# Substitutions in a nanobody against a Kordiimonas DUF1203 protein

The target was a DUF1203 domain-containing protein from Kordiimonas.

Target sequence: MTFVVTGLDAGQFEHLYGLSDDELMAKGARAYVSDAHPGFPCRVQLKDMQPGSRVILLNYAHLDVPTPYNSKHAIFVTDGAVTQTPEPGQVPEILKIRQLVSLRAFDAAHMMVDARVVAGNETADIVRSLFADQQVSYIHAHTAGRGCYLARIDRA

Starting nanobody, numbered sequentially along the chain: QVQLVESGGGLVQPGGSLRLSCAASGFTFSIHSMSWVRQAPGEGFEWVSSIGFEEDTYDGDSAKGRFTTSRDDAKNTLYLQMSNLQPEDTGVYYCATGGSFDDVEKYKSWGQGTQVTVSS

All structures and effects on binding were predicted by computer, not measured.

1. The first candidate carried F101E in CDR3, where the phenylalanine had packed against target P38 and shared a backbone hydrogen bond with target H37. The substitution was predicted to boost binding greatly, and the candidate became the incumbent. Glutamate kept the backbone bond and added a side-chain hydrogen bond to H37, suggesting that a polar partner suited this histidine. Elsewhere, binder S33, S50 and F53 gained contacts, while E54, T57 and D59 lost some.

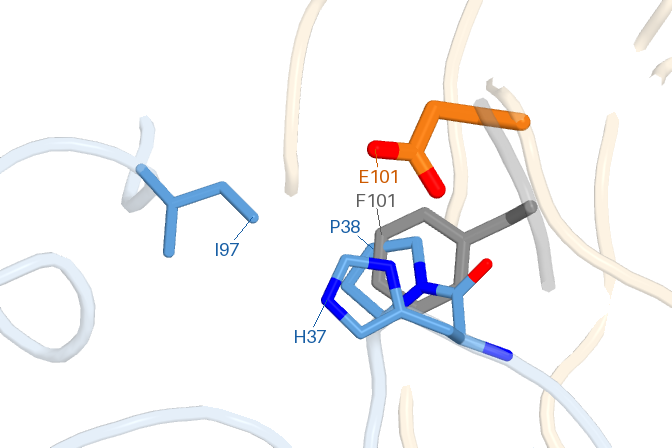
F101E beside target H37, P38 and I97, with the old side chain gray, the new one orange and target residues blue, and the old binder overlaid on the new pose. In every panel, a dashed line is a polar contact in that particular model; the text goes by what most predictions agree on, which may be fewer bonds.

2. Next came S50D+F53I+S100G. In CDR2, S50 had rested on target P38, and F53 had nestled among target Y32, F40, L57 and F76. In CDR3, S100 had only grazed the target. Predicted binding diminished sharply, and the incumbent stayed. No reliable pose emerged. Isoleucine may have filled the hydrophobic patch poorly, though the three effects could not be separated.

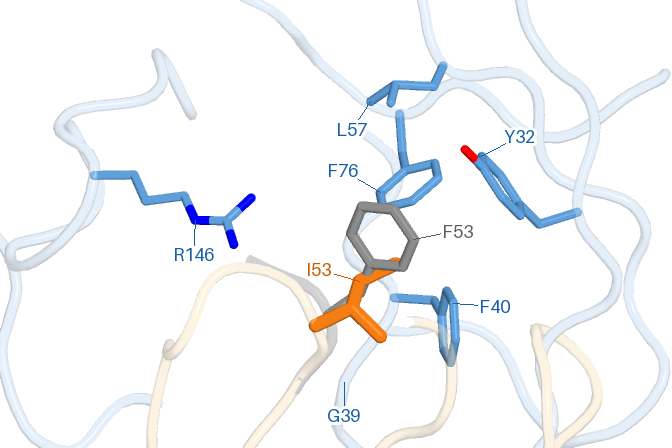
F53I overlaid on the earlier pose, with target Y32, G39, F40, L57, F76 and R146.

3. S50N+T97P replaced the serine against target P38 and a CDR3 threonine hydrogen-bonded to target D35. The pair was predicted to diminish binding severely and was dropped. The complex could not be modelled with confidence. Asparagine might have crowded P38, or proline might have distorted the base of CDR3.

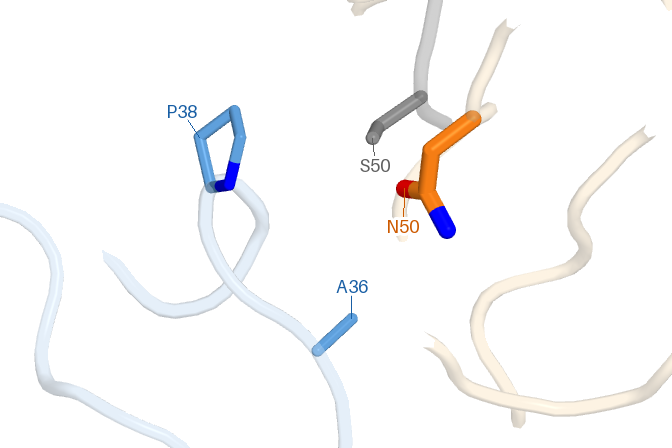
S50N near target A36 and P38.

4. In I31V+S33A+Y58F, two substitutions fell in CDR1, where I31 had touched target Y32 and S33 had hydrogen-bonded to target D35 and P38. In CDR2, Y58 had lain against target P38, G39, D48, I97 and R98, hydrogen-bonding to D48 and R98. A predicted boost in binding made this the incumbent. V31 still touched Y32, and A33 kept its backbone bond to D35. F58 gave up the hydrogen bonds but retained most of the packing, so the ring probably mattered more than the hydroxyl. No single substitution could be credited.

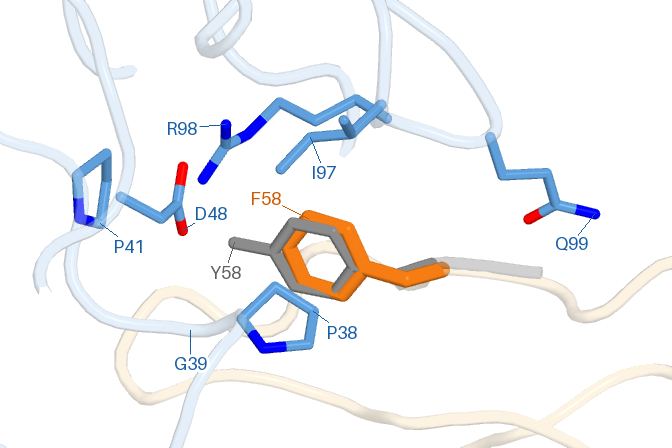
Y58F among target P38, G39, P41, D48, I97, R98 and Q99.

5. T57A+D59L altered CDR2 residues whose side chains had both hydrogen-bonded to target Q99. This candidate was predicted to diminish binding and was set aside. Both new residues packed on Q99, and A57 retained a backbone bond to it. Nonpolar contact seemed a poor replacement for hydrogen bonding to the glutamine.

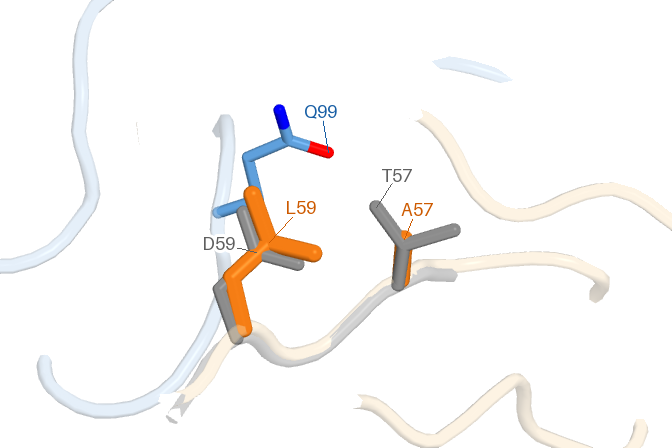
T57A and D59L beside target Q99.

6. T97N+E101H changed the CDR3 residues hydrogen-bonded to target D35 and H37, respectively. Binding was predicted to diminish, so the incumbent held. N97 scarcely reached D35, whereas H101 preserved the bonds to H37 and packed on target P38. Either the lost D35 bond or the lost negative charge could have been responsible.

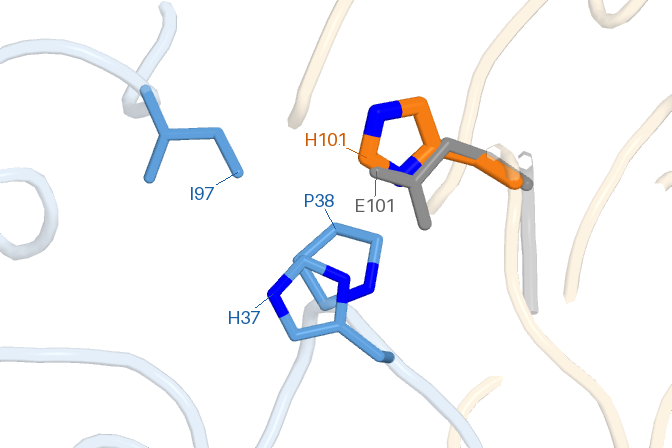
E101H with target H37, P38 and I97.

7. D56Y+D59S removed two CDR2 aspartates. D56 had formed a salt bridge with target R98 and touched target T143, while D59 had bonded to target Q99. The prediction was for greatly diminished binding, and neither substitution was kept. Without a trustworthy pose the cause was uncertain, but exchanging the arginine's charge partner for a bulky ring was a plausible one.

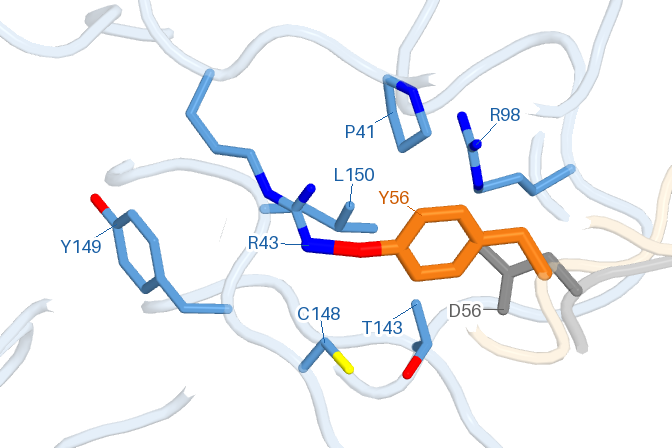
D56Y with target P41, R43, R98, T143, C148, Y149 and L150.

8. T57N revisited the threonine that had held target Q99 through both backbone and side chain. It left predicted binding essentially unchanged, and the incumbent remained. Asparagine kept the backbone bond and traded the side-chain bond for packing. That bond therefore looked dispensable, hinting that D59L had been the costlier half of candidate 5.

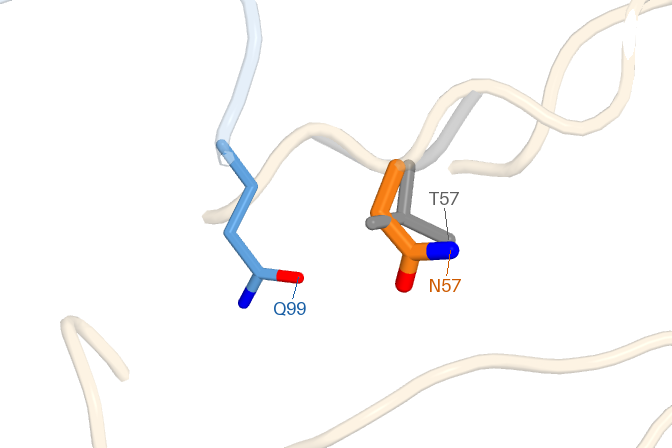
T57N beside target Q99.

9. F58V+G99T replaced the ring lying on target P38, G39, I97 and R98, along with a CDR3 glycine whose backbone had bonded to target D35 and H37. Together they were predicted to diminish binding steeply and were discarded. No dependable pose was found. Valine probably covered too little surface, and threonine may have obstructed the close approach of the backbones.

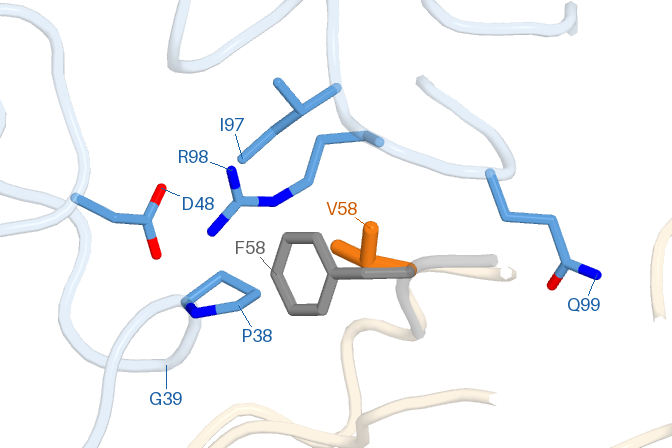
F58V with target P38, G39, D48, I97, R98 and Q99.

10. D102G changed a CDR3 residue that had made no lasting contact with the target. It was predicted to diminish binding and was not retained. Glycine made no steady contact either, but neighbouring binder E101 stopped packing on target H37. Added loop flexibility was one possible explanation.

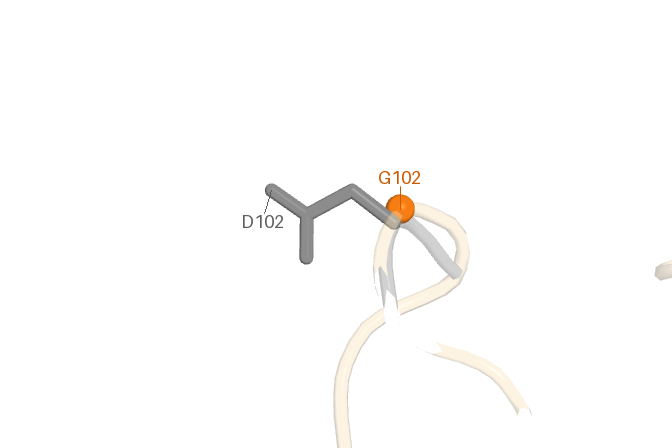
D102G, with no target residue close enough to be drawn.

11. F29L+E55A combined a CDR1 position lacking steady target contact with a CDR2 glutamate that had packed on and salt-bridged to target R146. The pair was predicted to boost binding and became the incumbent. L29 made no steady contact, and A55 only brushed R146. Binder A33 gained packing on target A36 and F40, although binder T97 lost its bond to target D35 and framework R71 sat near the like-charged R146. The contacts did not clearly explain the gain, but the salt bridge appeared unnecessary.

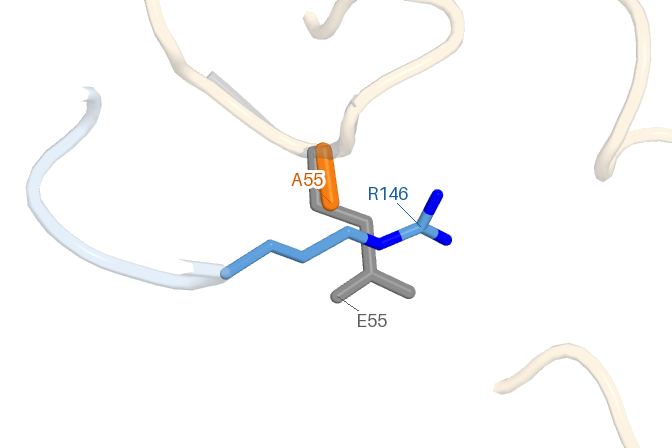
E55A beside target R146.

12. In G52N+S100A+E101K, G52 of CDR2 had barely met target G39, S100 had skimmed target H37 and Q50, and E101 had hydrogen-bonded to H37. Predicted binding diminished markedly, leaving the incumbent in place. N52 bonded to G39 and A100 packed on target P51, but K101 lost the side-chain bond to H37. Binder V31 and A33 also lost contacts. Charge reversal or crowding at position 52 may have outweighed the new interactions.

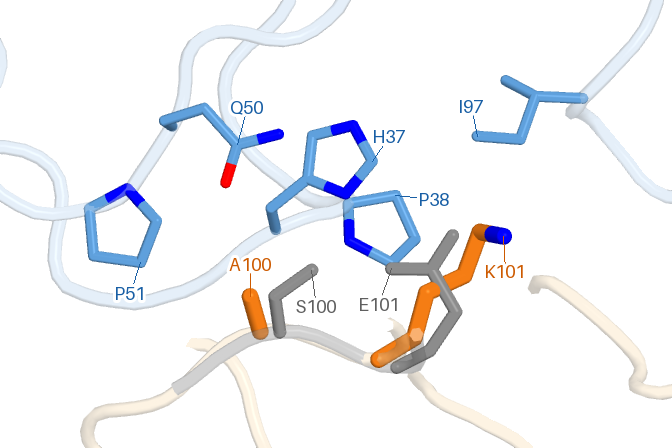
E101K and S100A with target H37, P38, Q50, P51 and I97.

13. A55Q+F58Y+Y107Q restored the hydroxyl to the ring on target P38, G39, I97 and R98, and changed residues that had lightly touched target R146 (A55) and H37 (Y107, in CDR3). The candidate was predicted to diminish binding drastically and was rejected. Its pose was unreliable. Tyrosine at 58 had been accommodated earlier, which cast suspicion on the glutamines or on the combination.

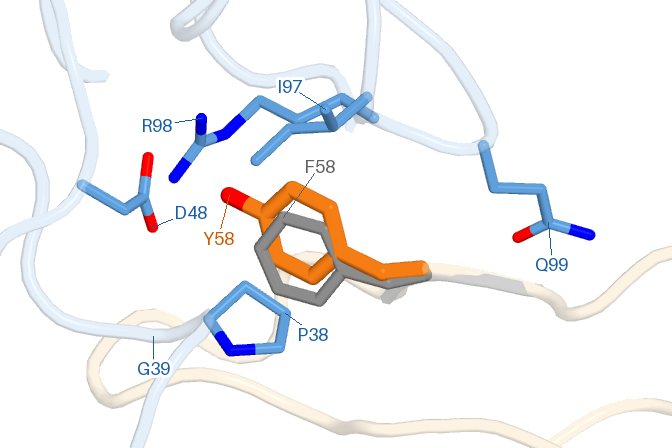
F58Y overlaid on the earlier pose, with target P38, G39, D48, I97, R98 and Q99.

14. A33R replaced the alanine tucked against target A36 and F40, whose backbone had bonded to target D35. This substitution was predicted to diminish binding greatly, and alanine stayed. Arginine reached the backbone of target H37 and P38, but the D35 bond and F40 packing vanished, and binder V31, S50 and F53 each lost contact. The long side chain probably forced a snug region apart.

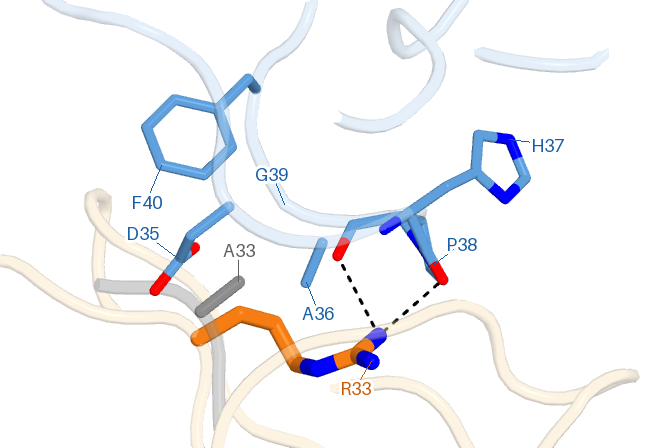
A33R with target D35, A36, H37, P38, G39 and F40.

15. A55W put a large ring where alanine had just grazed target R146. With binding predicted to diminish, the incumbent was retained. Tryptophan packed on R146, but binder E54 lost its backbone bond to that residue, suggesting that the bulk disturbed a more useful interaction.

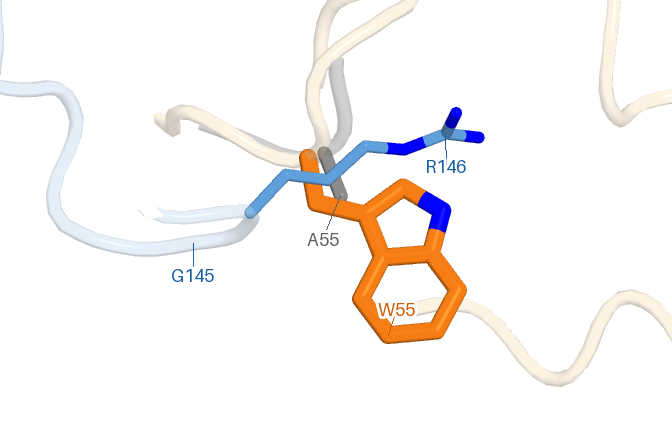
A55W beside target G145 and R146.

The best design was candidate 11, carrying F29L+I31V+S33A+E55A+Y58F+F101E. It had a confidently modelled interface, and its substitutions were predicted to boost binding greatly over the starting nanobody.

Final sequence: QVQLVESGGGLVQPGGSLRLSCAASGFTLSVHAMSWVRQAPGEGFEWVSSIGFEADTFDGDSAKGRFTTSRDDAKNTLYLQMSNLQPEDTGVYYCATGGSEDDVEKYKSWGQGTQVTVSS

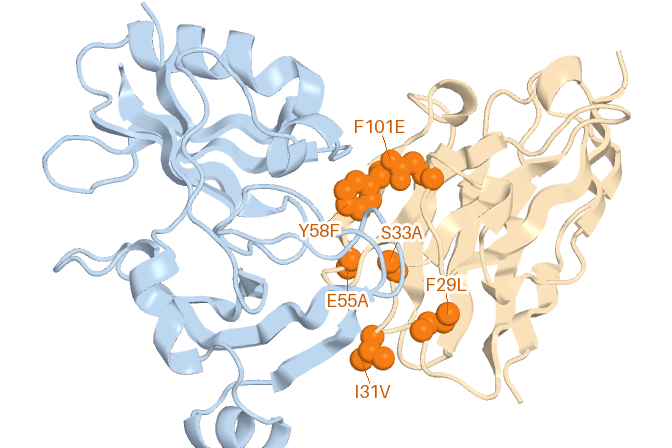
The final complex, with the target pale blue, the binder pale orange and side chains that differ from the start as orange spheres.

The predictions favored a binder that fitted closely along the target loop from D35 to F40. This meant a small residue at binder position 33, backbone bonds from G98 and G99, and glutamate at 101 facing target H37. In CDR2, the favored design placed aromatic F53 on target Y32, F40, L57 and F76, and F58 on target P38, G39, I97 and R98. Binder E54 and D56 supplied acidic partners for target R43 and R98, and D59 hydrogen-bonded to target Q99, although several of these positions were changed only in combination and E54 never was. Position 57 tolerated threonine or asparagine. The clearest things to avoid were arginine at 33, tryptophan at 55 and glycine at 102, and new contacts did not help when established backbone bonds were lost.